# Side-chain replacements in an antibody Fv against a bacterial anti-sigma factor antagonist

The binder covers a surface of this bacterial anti-sigma factor antagonist where nonpolar strand residues lie beside an arginine-bearing helix and its adjoining loop. Every structure and every conclusion about binding here is computed rather than measured.

Target sequence: MSLSIHIDPLEDHWVLKLDGGLDYSECASFRMTVDRVLRDAPPSTIIDLTGVDYLDSSGLGLLLSLSKEYGATGGRLVLVTNEVVDNILELTRLSSIFSTAPGVEEARQMLADTARL

Starting Fv: VH: EVKLLESGPGLVQPSQTLSLTCTVSGFSLSSYSLSWVRQPPGKGLEWIAAINPLGRTYYNSALKSRLSINRDTSKSQVFLKMNSLQTEDTAIYFCTRGSNPETLDYWGPGTMVTVSS VL: DIQMTQSPPSLSASLGDKVTITCQASQDVQIFLAWYQQKPGKAPRQLIRYADRLDLGTPSRFSGSGSGRDFSFSISNVASEDIASYYCLQDFNGYTFGAGTKLEIK

Here is the predicted structure of the unmutated complex.
């Protein structure tokens, strides 16, 4: 399995687009990206997982770590999901832990609505 | 208006500890990272250390054992300490602001540190 | 650690020339590459961030390109105020400056 990551750093949020499998063999690459995001500490991050076809406990652990960091700072993390990712979140009972959206534009709207409230 | 200003001892002896202060205005240290960069006379730029908006610290791996960075957000100050100074530590030391999306976007004028017996 | 190989170390150009400076990273740094201008006796100034995004106030004759490991910086229509040293910086993992390129006008 391979993973490609595209990073779009914007002023008020970052978008991370992941394509491929997010498992133990690819977690080093994703960990470097997570560390880079946390170094700049943007107010919000959108992780676009629509291109992810495999996600295991290692990948979930990194997503949880990032969610914990945003919770501690009052920032926002939104996952853009597909059916595979949604099913995994439900089976692992993590659906209520993450904010999710069906698309990047919907995720942006969620961030904009919360900032104004 | 964003401003950064370094202050330091000017002349120090080998084996002593360097203490530098960066005083900032026009932005919050809780919203932006701050880095130290040095430049030996006639040579290139070398990044030394950073502290992010959450207070996490990052160090140049070659210098890490001798470095400490910390801050006082209420005084808008960032502090750098470097132990065990040697003559090759002679340089202009700059503080510079970094954050999403601008990386190292505002710089102080620099302060010269000469390490000589 | 990520190393940055910047070339050439110096350039001599005539007014109106186009010049190009390159940086090569030892590892993939994605888009996290910036370009700095430093005039003698001054602090560096960021010209370009994220490989190709001009900072506000950077003249349009400056440009950057590349991703991954190979990056280019160009000045079209070189002017006398462009006499400076130019540095790349990767900031994907740690921070590493290139060794710099000194531009002179002949």
């Amino acid at each position: 399995m391979s993973l490609s990551i595209h990073i779009d750093p914007l002023e008020d949020h970052w978008v991370l687009k992941l394509d491929g499998g997010l498992d133990y063999s690819e977690c080093a690459s994703f960990r470097m990206t997570v560390d880079r995001v946390l170094r700049d500490a943007p107010p919000s991050t959108i992780i676009d997982l629509t291109g992810v076809d495999y996600l295991d406990s290692s990948g979930l652990g990194l997503l949880l770590s990032l969610s914990k960091e945003y919770g501690a700072t009052g920032g926002r993390l939104v996952l853009v999901t597909n059916e595979v990712v949604d099913n995994i979140l439900e089976l692992t009972r993590l659906s209520s832990i993450f904010s999710t959206a069906p698309g990047v534009e919907e995720a942006r709207q969620m961030l904009a609505d919360t900032a104004r409230l | 208006e964003v401003k950064l200003l370094e202050s330091g001892p000017g002349l120090v002896q080998p084996s002593q500890t360097l203490s530098l202060t960066c005083t900032v205005s026009g932005f919050s240290l809780s919203s932006y990272s701050l880095s130290w960069v040095r430049q030996p006379p006639g040579k290139g730029l070398e990044w030394i250390a950073a502290i992010n908006p959450l207070g996490r610290t990052y160090y140049n791996s070659a210098l890490k054992s001798r470095l400490s960075i910390n801050r006082d957000t209420s005084k808008s100050q960032v502090f750098l300490k470097m132990n065990s100074l040697q003559t090759e530590d002679t340089a202009i030391y700059f503080c510079t602001r970094g954050s999403n999306p601008e990386t190292l976007d505002y710089w102080g004028p620099g302060t010269m540190v000469t390490v000589s017996s | 650690d990520i190393q940055m190989t910047q070339s050439p170390p110096s350039l001599s150009a005539s007014l109106g020339d186009k010049v190009t400076i390159t940086c090569q990273a030892s590892q993939d740094v994605q888009i996290f590459l910036a370009w700095y201008q430093q005039k003698p006796g001054k602090a560096p100034r960021q010209l370009i961030r994220y490989a190709d995004r001009l900072d506000l106030g950077t003249p349009s004759r400056f440009s950057g390109s590349g991703s991954g490991r190979d990056f280019s910086f160009s000045i079209s229509n070189v002017a006398s105020e462009d006499i400076a040293s130019y540095y790349c910086l990767q900031d994907f993992n740690g921070y590493t400056f290139g060794a710099g390129t000194k531009l002179e006008i002949k």

HC and LC mark the binder's heavy and light chains, each numbered sequentially; residues without a chain label belong to the target. Each step is compared with the reference, the best design up to that point.

## Step 1: leucine in place of HC Asn100

HC Asn100, in CDR-H3, hydrogen-bonds to the backbone of Leu10 and Glu11 and to Trp14, against which it also rests. The leucine variant is predicted to engage the target less strongly than the reference and is dropped. Leucine lies against Asp40 instead, and HC Leu54 leaves Ala41. A larger, nonpolar side chain probably fits this polar spot poorly.

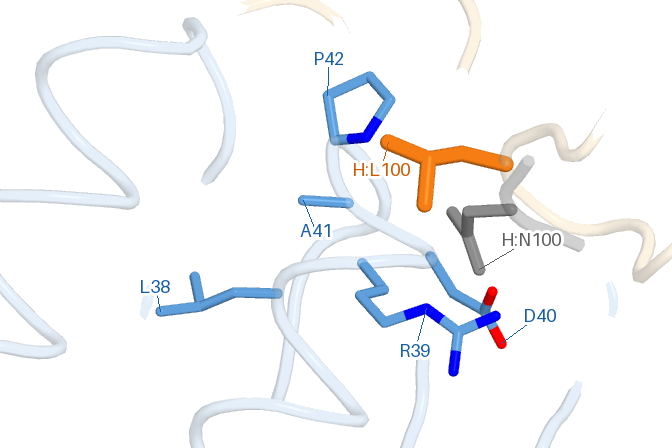
Leucine (orange) in place of HC Asn100 (gray) near target residues Leu38 to Pro42 (blue), with the old binder laid onto the new pose. Each close-up shows one of several predicted models, with close polar atoms joined by dashes; the discussion ignores those that don't recur across predictions.

## Step 2: phenylalanine in place of LC Asp91

LC Asp91, in CDR-L3, forms salt bridges and backbone hydrogen bonds with Arg36 and Arg39. The replacement greatly weakens predicted binding, so aspartate stays. The variant cannot be placed reliably on the target. A bulky ring plausibly crowds the arginines while offering them no polar partner.

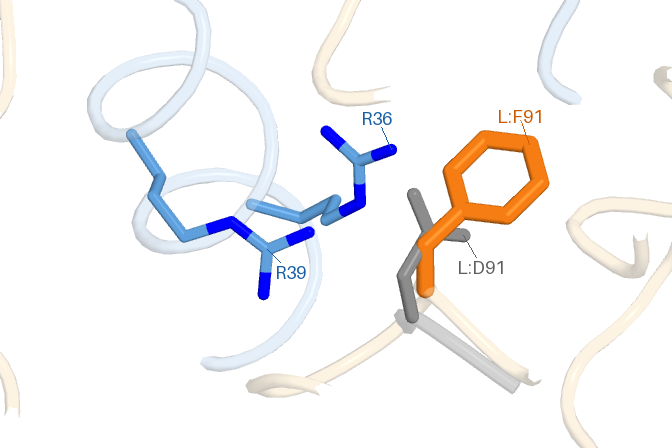
Phenylalanine in place of LC Asp91 beside Arg36 and Arg39, with the variant laid onto the earlier pose.

## Step 3: phenylalanine in place of LC Gln30, lysine in place of LC Ile31

In CDR-L1, LC Gln30 rests on Ile7 and LC Ile31 on Pro9. Predicted affinity increases, and this variant becomes the reference. Phenylalanine covers both Ile5 and Ile7, while lysine makes no lasting contact. Burying more nonpolar strand surface is a likely benefit, though the replacements are not separated here.

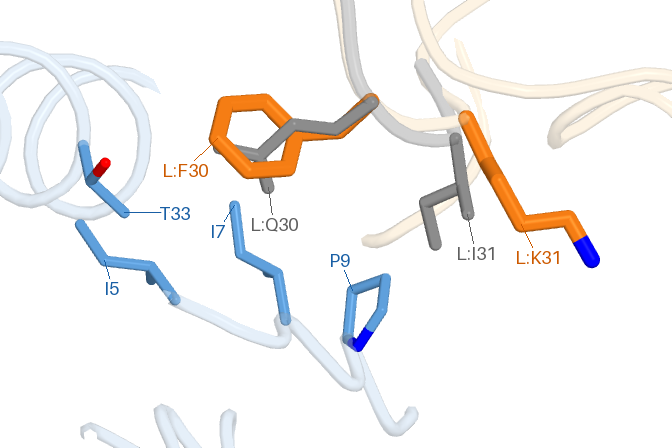
Phenylalanine at LC 30 and lysine at LC 31, with Ile5, Ile7, Pro9 and Thr33.

## Step 4: isoleucine in place of LC Phe30, glutamate in place of LC Phe92

LC Phe30 covers Ile5 and Ile7, and LC Phe92 lies across Met32, Thr33 and Arg36 on the helix. Against the target, this variant is predicted to perform far worse than the reference, and both rings stay. No dependable pose emerges. Losing aromatic cover on strand and helix together may be the cause, but neither replacement can be singled out.

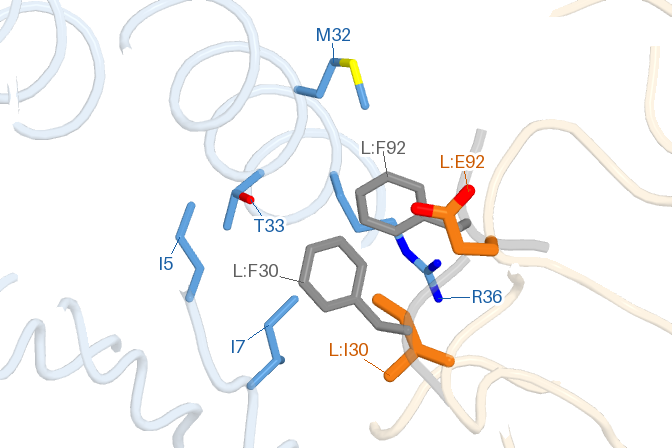
Isoleucine at LC 30 and glutamate at LC 92, with Ile5, Ile7, Met32, Thr33 and Arg36.

## Step 5: alanine in place of HC Pro53, glycine in place of HC Asn100

HC Pro53, in CDR-H2, grazes Arg39, Asp40 and Ala41; HC Asn100 now bonds to Trp14 and rests on Asp40. The computed verdict is that the pair is inconsequential, and the reference stands. Alanine has no consistent contact, and glycine only brushes Arg36 and Asp40. Neither original side chain seems essential.

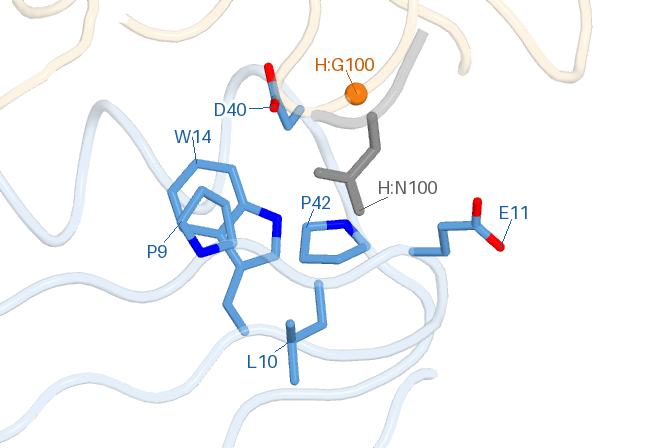
Glycine in place of HC Asn100, with Pro9, Leu10, Glu11, Trp14 and Asp40.

## Step 6: tyrosine in place of LC Asp91, histidine in place of LC Phe92

These neighbors hold the helix, LC Asp91 through Arg36 and Arg39 and LC Phe92 through Met32, Thr33 and Arg36. The variant is expected to engage the target far less strongly than the reference and is set aside. Its placement is uncertain. Step 2 suggests that a ring at LC 91 could suffice to explain this, leaving the effect of histidine unknown.

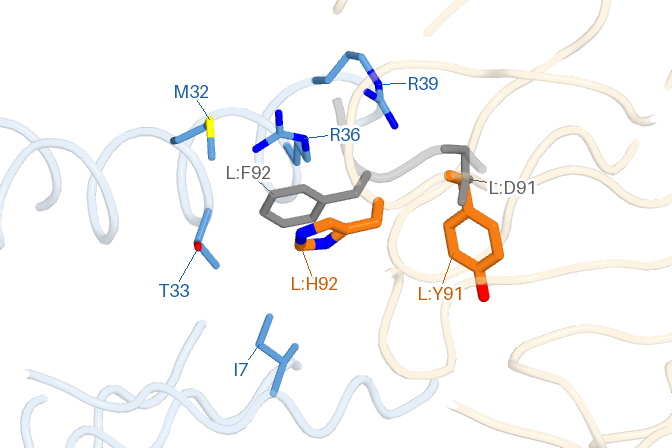
Tyrosine at LC 91 and histidine at LC 92, with Met32, Thr33, Arg36 and Arg39.

## Step 7: serine in place of both HC Asn100 and LC Asn93

HC Asn100 contacts Trp14 and Asp40, and LC Asn93 leans on Met32. Together the serines strengthen predicted binding, and both are carried forward. HC Ser100 hydrogen-bonds to Asp40, while LC Ser93 just skims Met32 and Arg39. A small hydroxyl may suit the carboxylate better than leucine does, although the credit belongs to the pair.

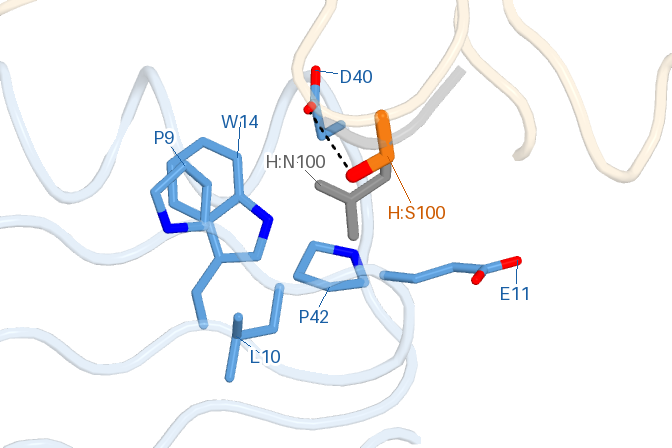
Serine in place of HC Asn100, with Pro9, Leu10, Glu11, Trp14 and Asp40.

## Step 8: aspartate in place of LC Phe30

LC Phe30 lies over Ile5 and Ile7. Modelled affinity decreases relative to the reference, so phenylalanine stays. Aspartate hardly reaches Ile7; HC Asn52 also loses its bond to the Arg39 backbone, and LC Phe92 leaves Thr33. A short, charged side chain presumably cannot cover the isoleucines, which supports a role for the ring in step 3.

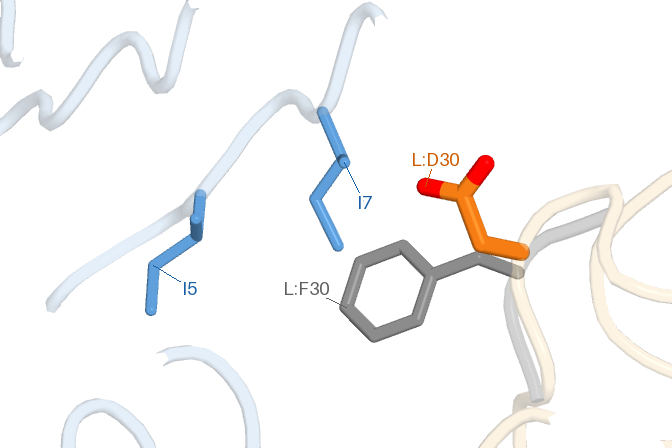
Aspartate in place of LC Phe30, with Ile5 and Ile7.

## Step 9: asparagine in place of LC Asp91, threonine in place of LC Ser93, phenylalanine in place of LC Tyr95

LC Asp91 pairs with Arg36 and Arg39, LC Ser93 skims Met32 and Arg39, and LC Tyr95 both bonds to and rests on Arg39. The variant is predicted to perform on par with the reference and is not adopted.

Asparagine gives up the salt bridges but keeps the backbone hydrogen bonds. Threonine settles on Met32, and phenylalanine still lies against Arg39. Compact, polar shape may therefore matter more than charge at LC 91, unless the other replacements offset a loss.

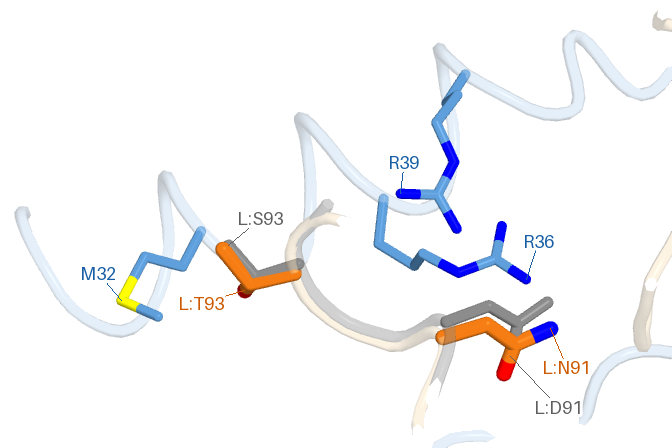
Asparagine at LC 91 and threonine at LC 93, with Met32, Arg36 and Arg39.

## Step 10: isoleucine in place of HC Glu102

HC Glu102, in CDR-H3, makes a backbone hydrogen bond with Asp40 but also brings a like charge close to it. The replacement is computed to be inconsequential, and glutamate remains. Isoleucine holds no stable contact, so relief from repulsion may cancel the lost bond.

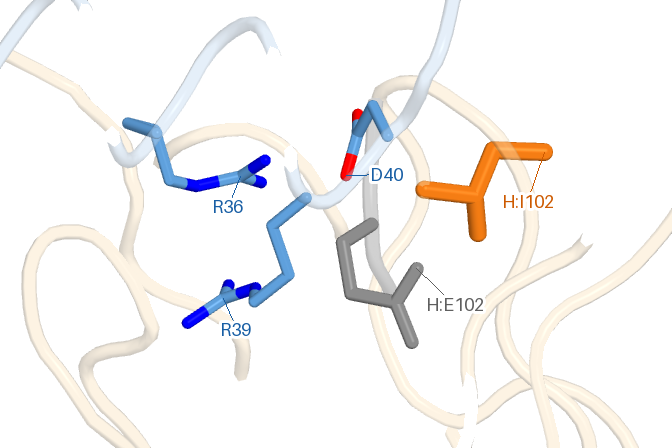
Isoleucine in place of HC Glu102, with Arg36, Arg39 and Asp40.

## Step 11: lysine in place of HC Pro53

HC Pro53 lightly touches Arg39, Asp40 and Ala41. The lysine variant is predicted to engage the target more strongly and becomes the reference. Lysine rests on Ala41 and hydrogen-bonds to its backbone, which neither proline nor alanine achieves. That reach apparently outweighs losing the bond from HC Asn52 to the Leu38 backbone and the salt bridge from HC Arg56 to Glu69.

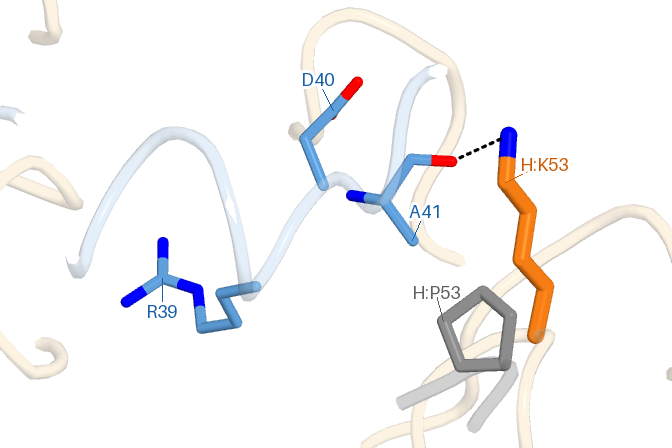
Lysine in place of HC Pro53, with Arg39, Asp40 and Ala41.

## Step 12: lysine in place of LC Tyr50, arginine in place of LC Phe92

LC Tyr50, in CDR-L2, bonds to the Ile7 backbone and rests on Pro9; LC Phe92 spans Met32, Thr33 and Arg36. The pair sharply weakens modelled binding and is discarded.

Lysine scarcely meets Pro9. Arginine bonds to Ser29 and Thr33 and still touches Met32, but no longer Arg36. LC Tyr95 loses its bond to Arg39, while HC Arg56 regains Glu69 and HC Ser100 bonds to Trp14. The added polar contacts seem a poor exchange for aromatic packing, and positive charge near Arg36 may add to the cost.

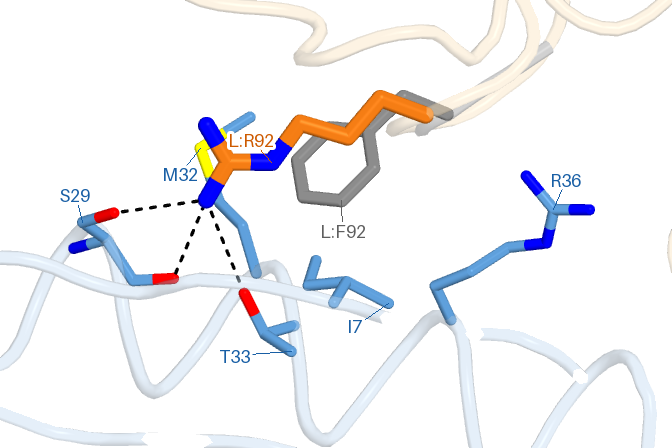
Arginine in place of LC Phe92, with Ile7, Ser29, Met32, Thr33 and Arg36.

## Step 13: serine in place of HC Leu54, valine in place of HC Pro101

HC Leu54 sits against Ala41, and HC Pro101 against Pro9. Predicted affinity falls below that of the reference, so neither replacement is kept. Valine preserves the Pro9 contact, whereas serine only grazes Ala41. Either lost nonpolar cover or a looser CDR-H3 without its proline could be responsible.

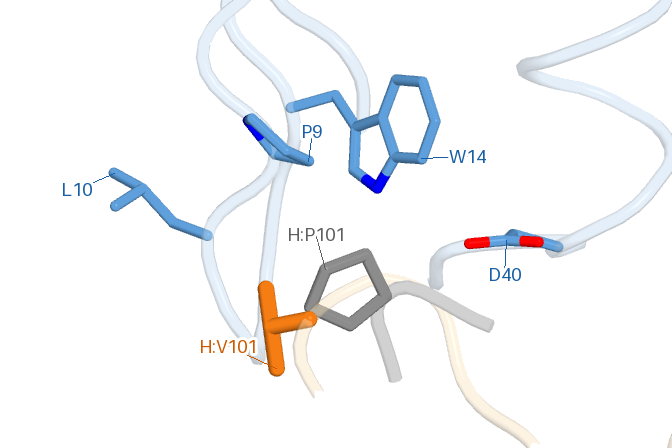
Valine in place of HC Pro101, with Pro9, Leu10, Trp14 and Asp40.

## Step 14: aspartate in place of HC Glu102, glycine in place of HC Thr103, aspartate in place of LC Gly94

HC Glu102 now forms a salt bridge with Arg39, still bonding to Asp40 and crowding its charge. HC Thr103 has no regular contact, and LC Gly94 makes a backbone hydrogen bond with Arg39. The variant is predicted to outperform the reference and takes its place.

HC Asp102 only brushes Arg36, HC Gly103 stays clear of the target, and LC Asp94 keeps the backbone bond. HC Pro101 gains a backbone bond with Arg36, while HC Ser100 and LC Tyr95 lose their bonds to Asp40 and Arg39, respectively. CDR-H3 may be settling more favorably, since removing the charge at HC 102 brings no gain by itself in step 10.

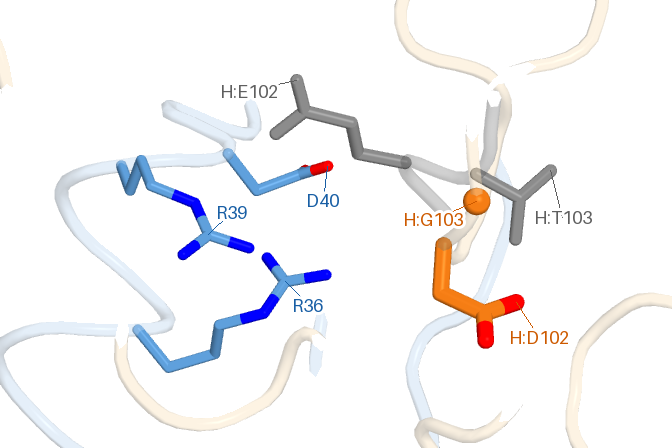
Aspartate at HC 102 and glycine at HC 103, with Arg36, Arg39 and Asp40.

## Step 15: glycine in place of LC Asp94

LC Asp94 contacts Arg39 through a backbone hydrogen bond. Restoring glycine is predicted to make little difference, and the reference keeps aspartate. Glycine only skims Arg39, but LC Tyr95 recovers its bond there. The gain in step 14 thus probably comes from the HC pair.

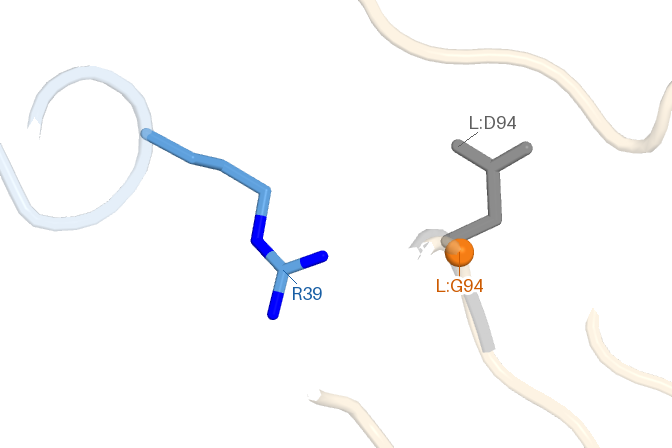
Glycine in place of LC Asp94, with Arg39.

## Step 16: lysine in place of HC Asn52

HC Asn52, in CDR-H2, hydrogen-bonds to the backbone of Leu38 and Arg39. The lysine variant is expected to engage the target far less strongly than the reference and is dropped. The pose shifts, with lysine lying against Asp40. HC Lys53 loses Ala41 and HC Leu54 loses Thr73, although LC Asp94 gains a salt bridge with Arg39. Lysine is probably too long for a site that fits a short amide.

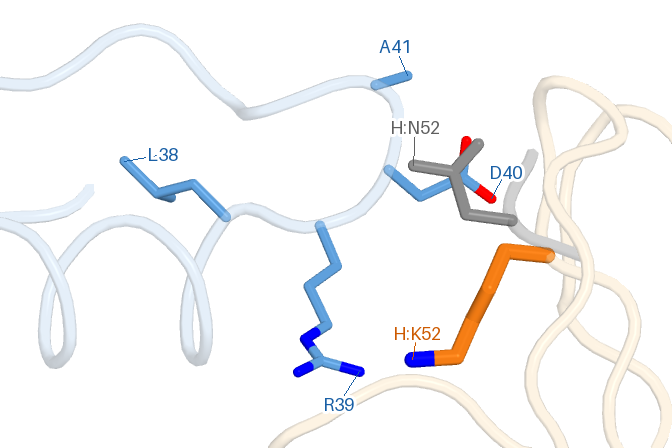
Lysine in place of HC Asn52, with Leu38, Arg39, Asp40 and Ala41.

## The resulting design

The best design is the step 14 variant, carrying HC Lys53, Ser100, Asp102 and Gly103 with LC Phe30, Lys31, Ser93 and Asp94. Its predicted binding is far better than that of the starting Fv, and its interface is modelled with confidence.

Final Fv: VH: EVKLLESGPGLVQPSQTLSLTCTVSGFSLSSYSLSWVRQPPGKGLEWIAAINKLGRTYYNSALKSRLSINRDTSKSQVFLKMNSLQTEDTAIYFCTRGSSPDGLDYWGPGTMVTVSS VL: DIQMTQSPPSLSASLGDKVTITCQASQDVFKFLAWYQQKPGKAPRQLIRYADRLDLGTPSRFSGSGSGRDFSFSISNVASEDIASYYCLQDFSDYTFGAGTKLEIK

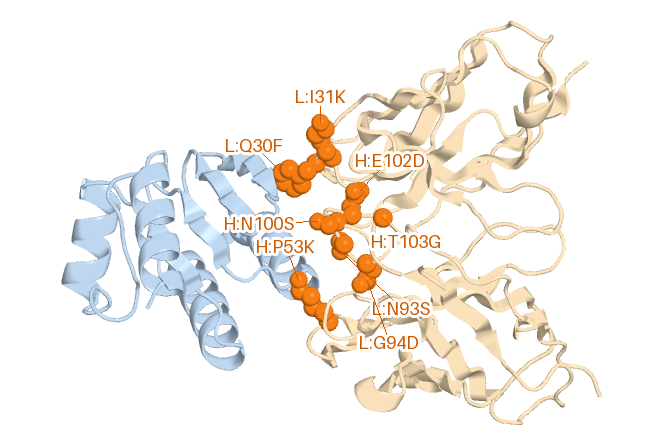
The whole final complex, with the target in pale blue, the binder in pale orange and side chains that differ from the start as orange spheres.

## What this target wants from a binder

The predictions favor aromatic cover on the strands and helix: LC Phe30 over Ile5 and Ile7, LC Tyr50 over Pro9, and LC Phe92 over Met32, Thr33 and Arg36, though the last two are only changed alongside other residues. LC Phe32, never varied, spans Ile7, Pro9, Trp14 and Arg36.

For Arg36 and Arg39, they favor a compact polar residue at LC 91, aspartate or possibly asparagine. At the helix end, they favor short HC Asn52 against the backbone, with HC Lys53 reaching Ala41 and nonpolar HC Leu54 covering Ala41 and Thr73. In CDR-H3, the preferred arrangement has a small residue at HC 100, followed by proline, aspartate and glycine.

The predictions argue against rings at LC 91, lysine at HC 52, leucine at HC 100, aspartate at LC 30, and trading the interface's aromatic side chains for charged ones.